Designing a minibinder for a winged helix DNA-binding protein

The starting design is a helical minibinder of 63 residues, and its target is a winged helix DNA-binding protein from Chloroflexota.

Target sequence: MADPDQQAPHLRRKSLEELETLSLSELFPYWSNILWQAGMVPMLQHLLQINLTMSESQVLRQLYQRSFTIADVADALSITQSAASRAVDRLVRHGYVSRRENPADRRQKQLGLTASGTALVENLNNAFTSQLARLVARLSVEEQEQFRRLVAHMVAAYPDETADATLA

Starting binder sequence: MEEKLTREEKVEIARAAKKYLEANGGEINDQNLKLAVVAASSDGDVFDYLPEIVELLKEELKK

In silico complex, binder last:
């Protein structure tokens, strides 16, 4: 099969027997496509249904971690302050974000999630994980535990400066 | 109703969505074009113009 399609994100379907002949380098595009199709696409579909952009959802995710100013949001997401301000204005109008006075600078309000904003972040996280979780549930119990350990080790190994990182 | 996005801004969004599709892939169909716009946009006013921006994205993909 001459297959320029193997280099496209929408890869040709292969049987388990065919997949087992592939190296890890050859398998990673298939795995990346699963994460995209089963995780990212459902999350984007949810965003489309509620008329939020990816950038707006990233603002919510930052605020889920801690309170920010508009300048902090712009810096964290590498976007302009005007883009951050427009995203925040929409999120406030939709009831997901609130503003409070910043004691250090009255011109820069502190931003936080409302209860609805918190629930939305959790719903977006569920949209990302639910189809992936159903796929994982088709594996044997032993395979699920092996997969859990490998994922945890890979996540732990990814920090920027951890020279003594421990794979857990 | 006041114009919230200029034509130039709509074209820029369509071009960003094209780049998103090129980097991340997926079948070219109506839903995936809309998802690419959602993924590439920073300004939620895009949803008031979604059909127009999708048509602009289709034109960009022909280039």
């Amino acid at each position: 099969m001459a297959d320029p399609d193997q280099q496209a994100p929408h890869l040709r379907r292969k049987s388990l027997e065919e997949l087992e002949t592939l190296s890890l380098s050859e398998l990673f595009p298939y795995w990346s496509n699963i994460l995209w199709q089963a995780g990212m696409v459902p999350m984007l579909q949810h965003l489309l249904q509620i008329n939020l952009t990816m950038s707006e959802s990233q603002v919510l995710r930052q605020l889920y971690q801690r309170s920010f100013t508009i300048a902090d949001v712009a810096d964290a997401l590498s976007i302009t302050q005007s883009a951050a301000s427009r995203a925040v204005d929409r999120l406030v109008r939709h009831g997901y974000v609130s503003r409070r006075e910043n004691p250090a600078d009255r011109r820069q309000k502190q931003l936080g999630l409302t209860a609805s904003g918190t629930a939305l972040v959790e719903n977006l996280n569920n949209a990302f994980t639910s189809q992936l979780a159903r796929l994982v549930a088709r594996l044997s119990v032993e395979e699920q535990e092996q997969f859990r350990r490998l994922v945890a080790h890979m996540v732990a190994a990814y920090p920027d400066e951890t020279a003594d990182a421990t794979l857990a | 109703m006041e114009e919230k996005l200029t034509r130039e801004e709509k074209v820029e969004i369509a071009r960003a969505a094209k780049k998103y599709l090129e980097a991340n892939g997926g079948e070219i169909n109506d839903q995936n074009l809309k998802l690419a716009v959602v993924a590439a946009s920073s300004d939620g006013d895009v949803f008031d113009y979604l059909p127009e921006i999708v048509e602009l994205l289709k034109e960009e993909l022909k280039k």

The binder's first helix rests Y20 and N24 against target W36. Its second lays K34, L35, V38 and A39 across a largely hydrophobic surface formed by target L44, Q45, L47 and L48. Binder S41 and D43, in the following loop, make polar contacts, and F47 in the third helix leans on target N51, L52 and T53.

All structures and outcomes here are computed predictions, and none has been checked by experiment. Each variant is built on the template, meaning the best design so far, and compared with it. Mutations always refer to the binder.

1. Can you tell what Y20F+F47L does to predicted affinity? It lowers it sharply, and the model cannot place the variant with confidence. Binder Y20, beside target W36, loses its hydroxyl, while F47 gives up the ring that lay against target N51, L52 and T53. Leucine may cover that loop less well, but either mutation could be responsible.

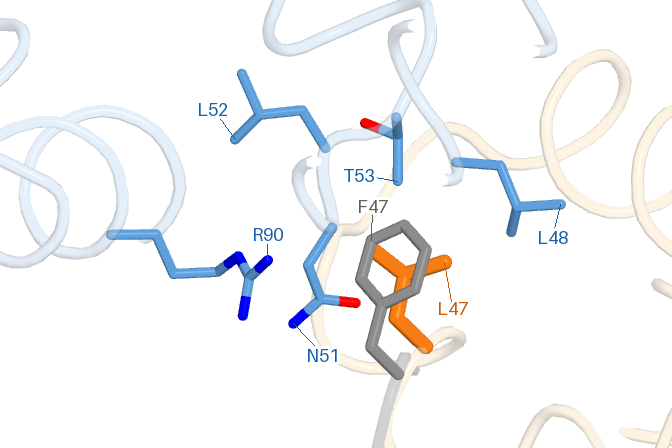
F47L is shown near target N51, L52 and T53, with the old side chain gray, the new one orange and target residues blue. The close-ups each come from a single predicted structure, whose polar contacts are dashed; the text counts only contacts that most of the models share.

2. What is E27Q+Q31S+L35M+V38T likely to do to binding? It is likely to diminish it greatly, and no reliable pose emerges. Binder E27 and Q31 had little or no contact, whereas L35 and V38 sat on the patch around target L48. Threonine brings a hydroxyl to that greasy surface and methionine adds flexibility, both plausible costs.

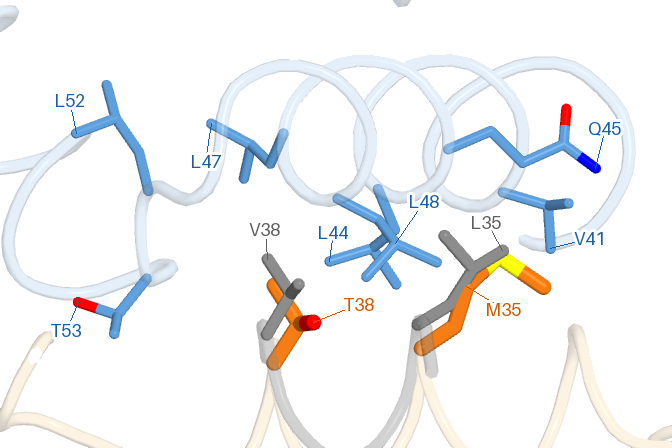
V38T and L35M are shown with target L44, Q45, L47, L48 and T53.

3. Does G26F+K34L represent an improvement in predicted binding? No, a large regression, with the binder's position left uncertain. Binder G26 only grazed target H10, and K34 lay against target L48. Leucine looks a natural partner there, but lysine's hydrocarbon stem may already do the job, and a bulky ring may not fit the glycine's loop.

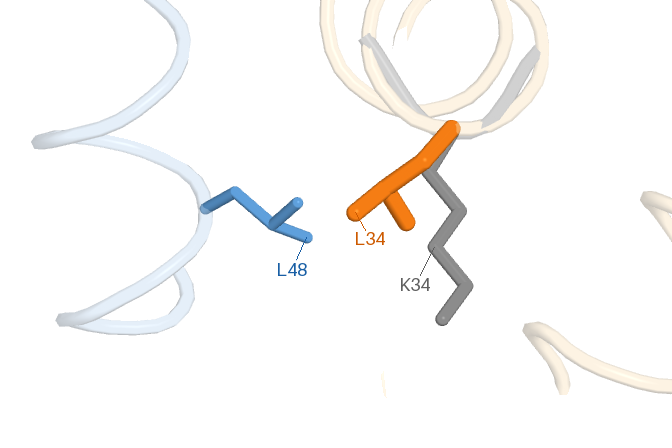
K34L is shown beside target L48, with the variant laid onto the earlier design's pose.

4. Is it true that K34I+S42N would impair recognition of the target? True, the model expects severe impairment and settles on no clear pose. Binder S42 only brushed the target, around T53 and S55. The lysine beside target L48 is again replaced, this time by a branched side chain, so suspicion of that change grows, though it has not been isolated.

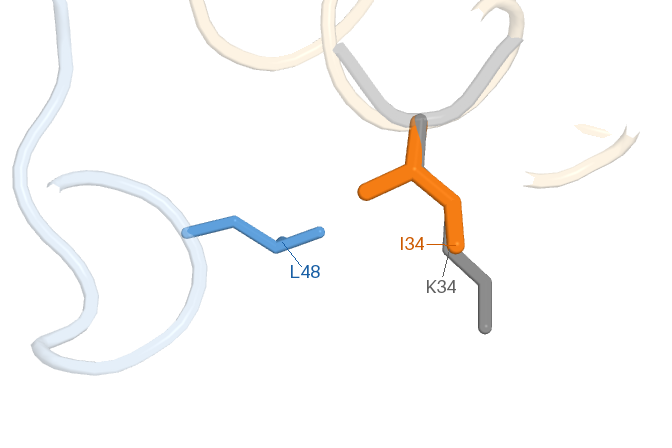
K34I is shown next to target L48, with the variant superimposed on the earlier design's pose.

5. Would N24Q+F47I be a gain or a loss for binding? A large predicted loss, without a trustworthy pose. The mutations lengthen the binder's amide beside target W36 and remove its ring from target N51, L52 and T53. Both aliphatic replacements for F47 have now accompanied a loss, which suggests that this loop prefers a broad, flat partner.

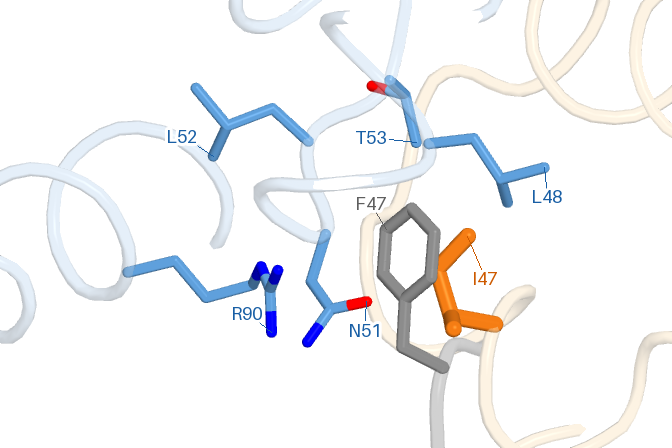
F47I is shown among target L48, N51, L52 and T53.

6. Gain, loss or no change from L35A+S41E? A heavy loss is predicted, and the variant cannot be placed reliably. Alanine removes most of the side chain that met target L44, Q45 and L48. Glutamate puts bulk and charge where the binder's small S41 hydrogen-bonded to target T53 and S55. Either could unseat the binder.

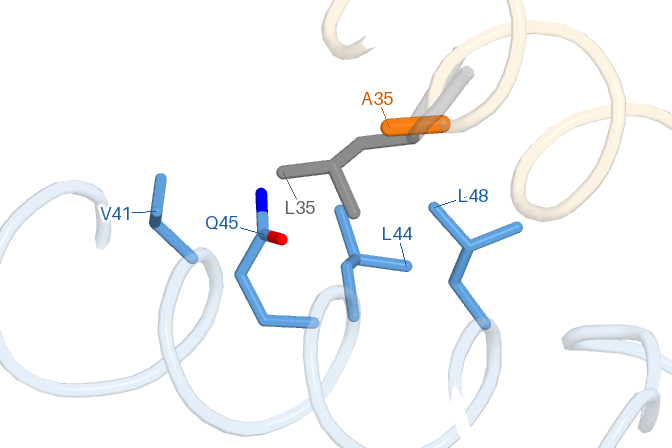
L35A is shown facing target V41, L44, Q45 and L48.

7. What does N24L+E27D+Q31V+L35I do to computed affinity? It lowers it steeply, leaving no dependable pose. Binder N24 touched target W36, while E27 and Q31 were peripheral. Isoleucine is as hydrophobic as the L35 it replaces but branches nearer the backbone, so it may fit target L44 and Q45 poorly. The other mutations could also contribute.

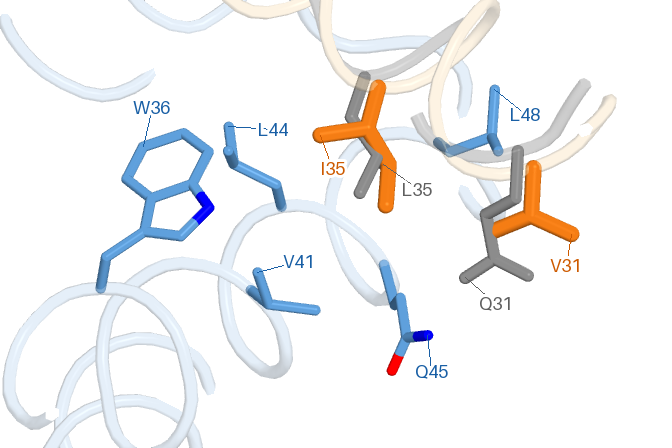
L35I and Q31V are shown with target W36, V41, L44, Q45 and L48.

8. What is A23G+N24F+Q31E+S42D likely to do to binding? It is likely to enhance it, and this variant becomes the template. Binder F24 keeps the contact with target W36, now offering an aromatic ring to the tryptophan. Binder E31 and D42 turn glancing contacts into hydrogen bonds, with target Q45 and S55 respectively, and carboxylates are good acceptors for such partners. Binder position 23 stays clear of the target. The credit belongs to the set as a whole.

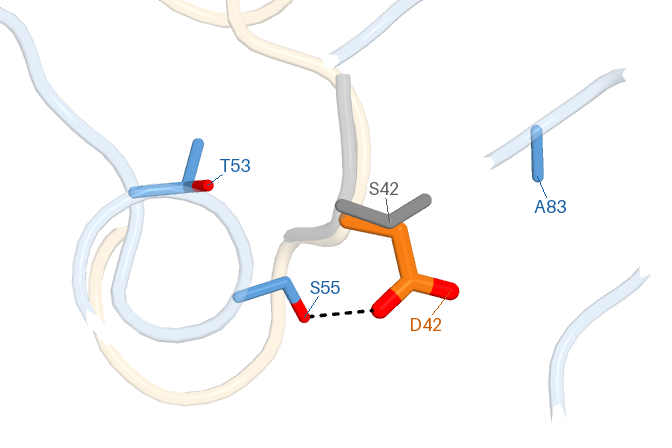
S42D is shown with target T53, S55 and A83.

9. Is G26A+G44P an improvement in modelled binding? Yes, an improvement, and both mutations are carried forward. Binder A26 reaches target W36, which the glycine did not. Binder P44 trades a backbone hydrogen bond to target E56 for contact with target T53 and R90. Binder F24 also gains contact with target M40, and both F24 and G25 form backbone hydrogen bonds to target N33, although bonds from binder V38 to target M54 and binder S41 to target T53 disappear. Replacing flexible glycines with compact side chains may steady the binder while adding surface.

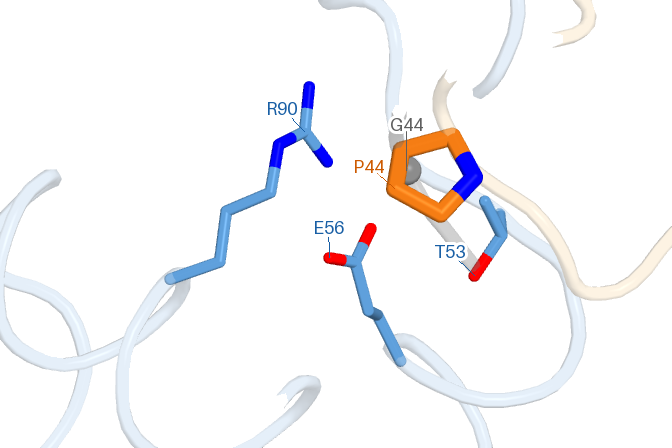
G44P is shown with target T53, E56 and R90.

10. Would it be true to say that F24M+A39V impairs recognition? True, predicted recognition suffers badly and the pose becomes uncertain. Binder F24 lay against target L35, W36 and M40, a cluster that a flexible methionine may fill less well than a ring. Valine also adds bulk where binder A39 already touched target L44.

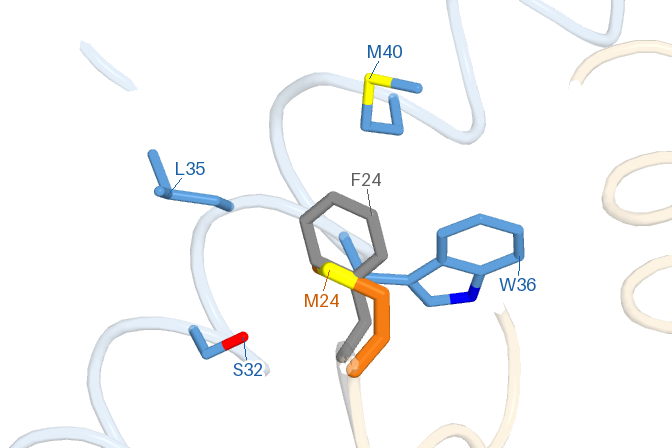
F24M is shown with target S32, L35, W36 and M40, the variant laid onto the earlier design's pose.

11. Would L21V+G25N be a gain or a loss for binding? A predicted gain, making this the new template. Binder N25 keeps the glycine's backbone bond to target N33, rests against target P29 and hydrogen-bonds to target S32, a good use for a short amide. Binder V21 drops a faint contact with target W36. Nearby, binder Y20 reaches target M40 and the F24 backbone bonds to target S32. The bond from binder E31 to target Q45 is lost, so it appears dispensable. The contacts point toward N25, though V21 may help indirectly.

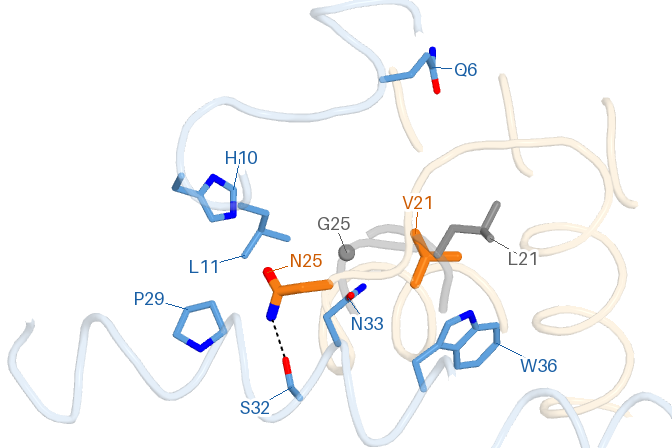
G25N and L21V are shown with target P29, S32, N33 and W36.

12. Gain, loss or no change from Y20V+D42I? Essentially no predicted change, so the template stays. Binder V20 touches target W36, where the tyrosine touched target M40. Binder I42 loses the side-chain hydrogen bond to target S55 but still lies against it and keeps the backbone bond to target T53, while binder D43 gains a salt bridge with target R86. Both positions seem to allow some variation, unless the effects cancel.

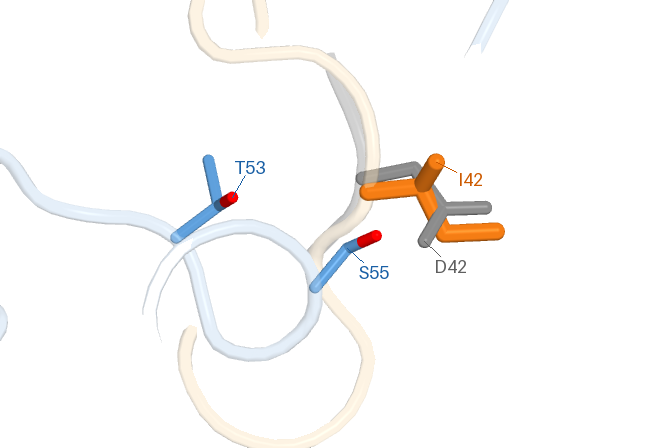
D42I is shown beside target T53 and S55.

13. How does F24M+P44L affect predicted affinity? It lowers it greatly, and no convincing pose is found. The binder again loses its ring at target L35, W36 and M40, and also the rigid proline against target T53 and R90. A second loss involving methionine strengthens the case for the ring, without clearing the leucine.

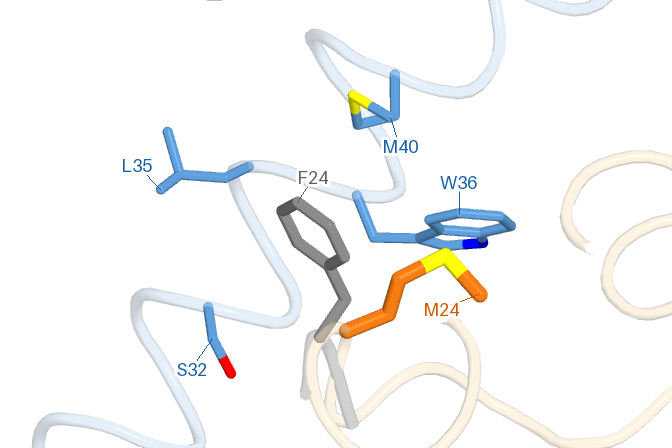
F24M is shown near target S32, L35, W36 and M40, with the variant superimposed on the earlier design's pose.

14. What is F24S+V38A likely to do to binding? It is likely to diminish it severely, with the binder's placement unresolved. Serine removes the hydrophobic cover from target W36 and M40, and alanine shortens the side chain that met target L47 and L48. Shrinking both probably leaves too little nonpolar surface buried.

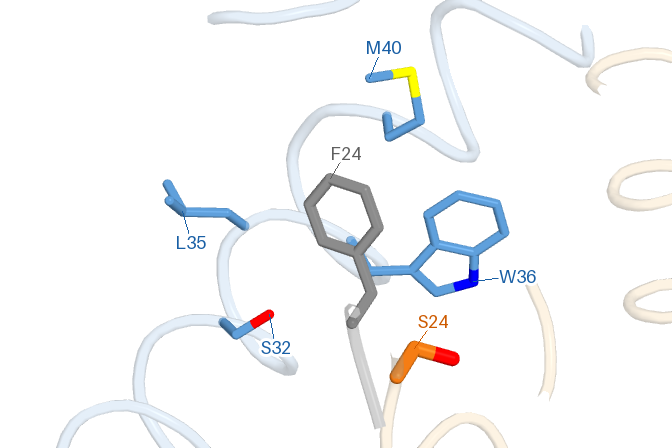
F24S is shown with target S32, L35, W36 and M40.

15. Does K34I+A36V improve predicted binding? No, it is a large regression. Binder I34 still touches target L48, and binder V36 meets target W36 more fully than alanine did. However, binder Y20 loses target M40, and F24 loses its contact with target L35 and its bond to target S32, which binder G23 now makes. The added bulk may shift the first helix and its loop, although these changes hardly explain so large a drop.

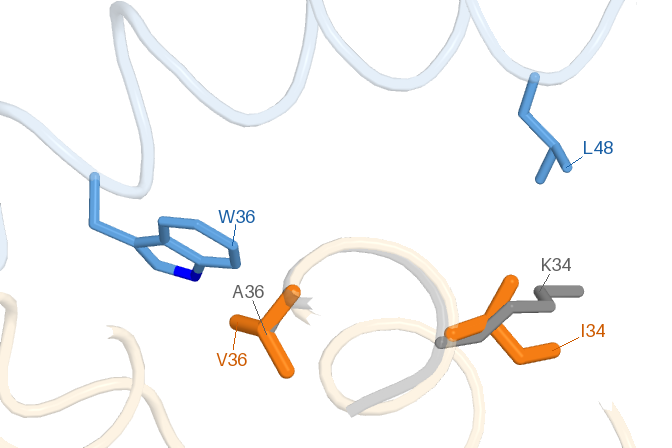
K34I and A36V are shown with target W36 and L48.

16. Is it true that E31K+L35V would impair recognition? True, and the predicted impairment is severe. Binder K31 rests on target Q45, which the glutamate only skimmed. Binder V35 keeps target V41, L44 and Q45 but no longer reaches target W36. Binder Y20 moves from target M40 to W36, and F24 again loses target S32 and L35. The shorter valine may link the two hydrophobic patches less well, though the charge reversal could matter too.

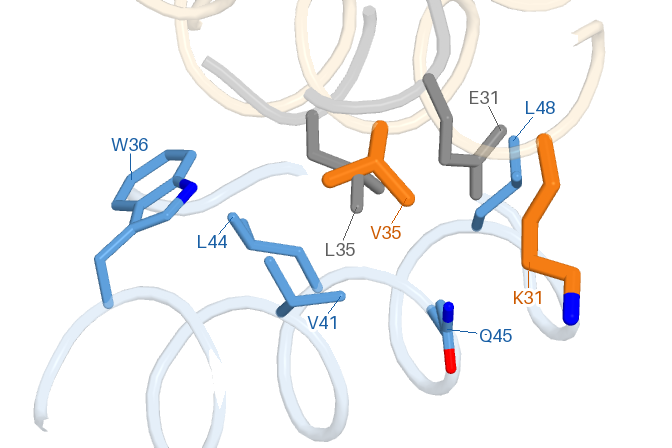
L35V and E31K are shown with target W36, V41, L44, Q45 and L48.

17. Would N25M+A26L+P44W+L50V be a gain or a loss for binding? A large computed loss. Binder M25 touches target L11 and P29 but forfeits the hydrogen bonds to target S32 and N33. Binder L26 stays on target W36, and V50 loses a marginal contact with target L48. Despite its size, binder W44 only grazes target T53 and misses target R90. The backbone bonds of binder F24 also rearrange. Larger hydrophobic side chains seem a poor exchange for the close fit of the small ones.

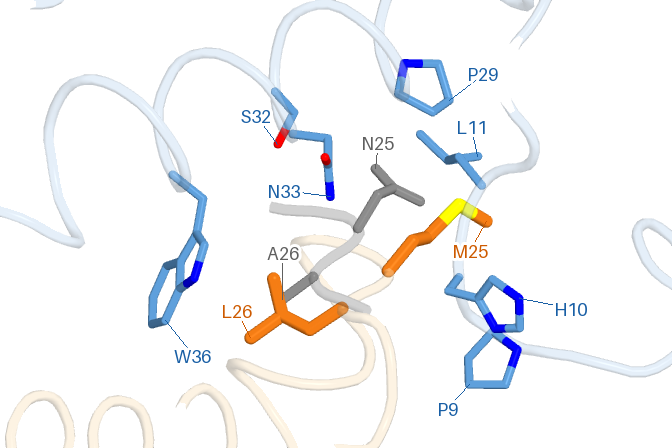
N25M and A26L are shown with target L11, P29, S32, N33 and W36.

18. Gain, loss or no change from F24M+E27R+A39L+F47L? A large predicted loss, with no credible pose. The binder gives up both the ring by target W36 and the ring by target L48, N51, L52 and T53. Leucine may also crowd target L44, while binder E27 had only brushed target N33. The result fits the earlier losses involving either phenylalanine, but cannot apportion blame.

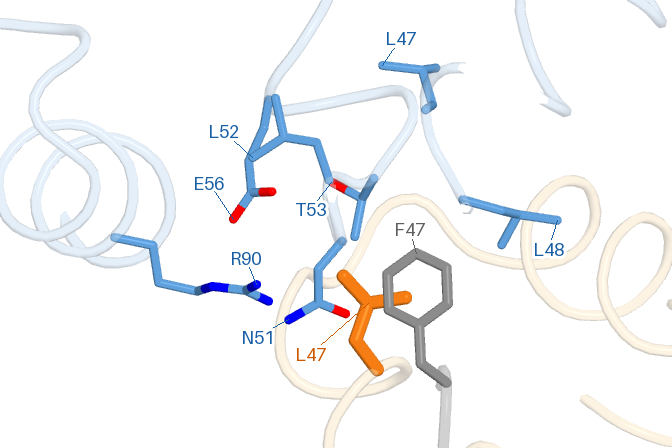
F47L is shown with target L48, N51, L52 and T53.

The best design overall is variant 11, which carries L21V+A23G+N24F+G25N+G26A+Q31E+S42D+G44P. It is predicted to bind far better than the starting design, and its interface is modelled with confidence.

Final binder sequence: MEEKLTREEKVEIARAAKKYVEGFNAEINDENLKLAVVAASDDPDVFDYLPEIVELLKEELKK

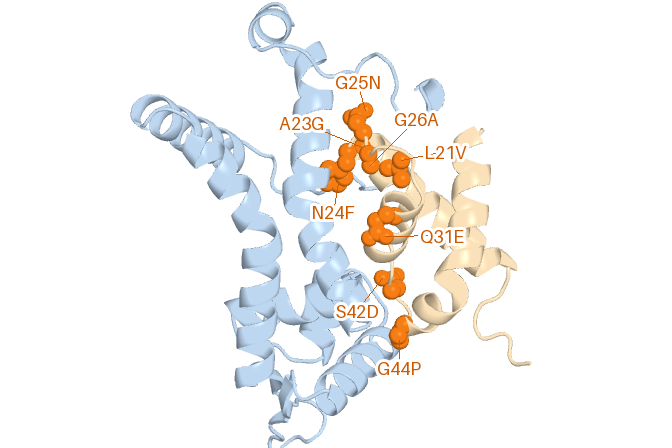
The final complex is shown with the target pale blue, the binder pale orange and side chains that differ from the start as orange spheres.

What does this target want from a binder? The predictions favor nonpolar cover for two neighboring patches, with hydrogen bonds at the edges. Around target W36 and M40, they favor an aromatic ring at binder position 24 and a small alanine at 26, with binder N32 also hydrogen-bonding to the tryptophan. Across target L44, L47 and L48, they favor keeping binder K34, L35, V38 and a small A39, with the F47 ring against target N51, L52 and T53.

At one edge, the predictions favor a short amide at binder position 25 for target S32 and N33. At the other, they favor binder S41 bonding to the backbone of target M54 and S55, and a compact proline at binder position 44 against target T53 and R90. Binder positions 20 and 42 appear more tolerant.

The changes to avoid are replacing either interface phenylalanine, reshaping binder L35, shrinking V38 or making it polar, swapping K34 for a branched hydrophobic residue, and adding bulk at binder positions 26, 39 or 44. Because every mutation came with others, these preferences are inferred from combinations, but together they suggest that fit matters more to predicted binding than extra hydrophobic bulk.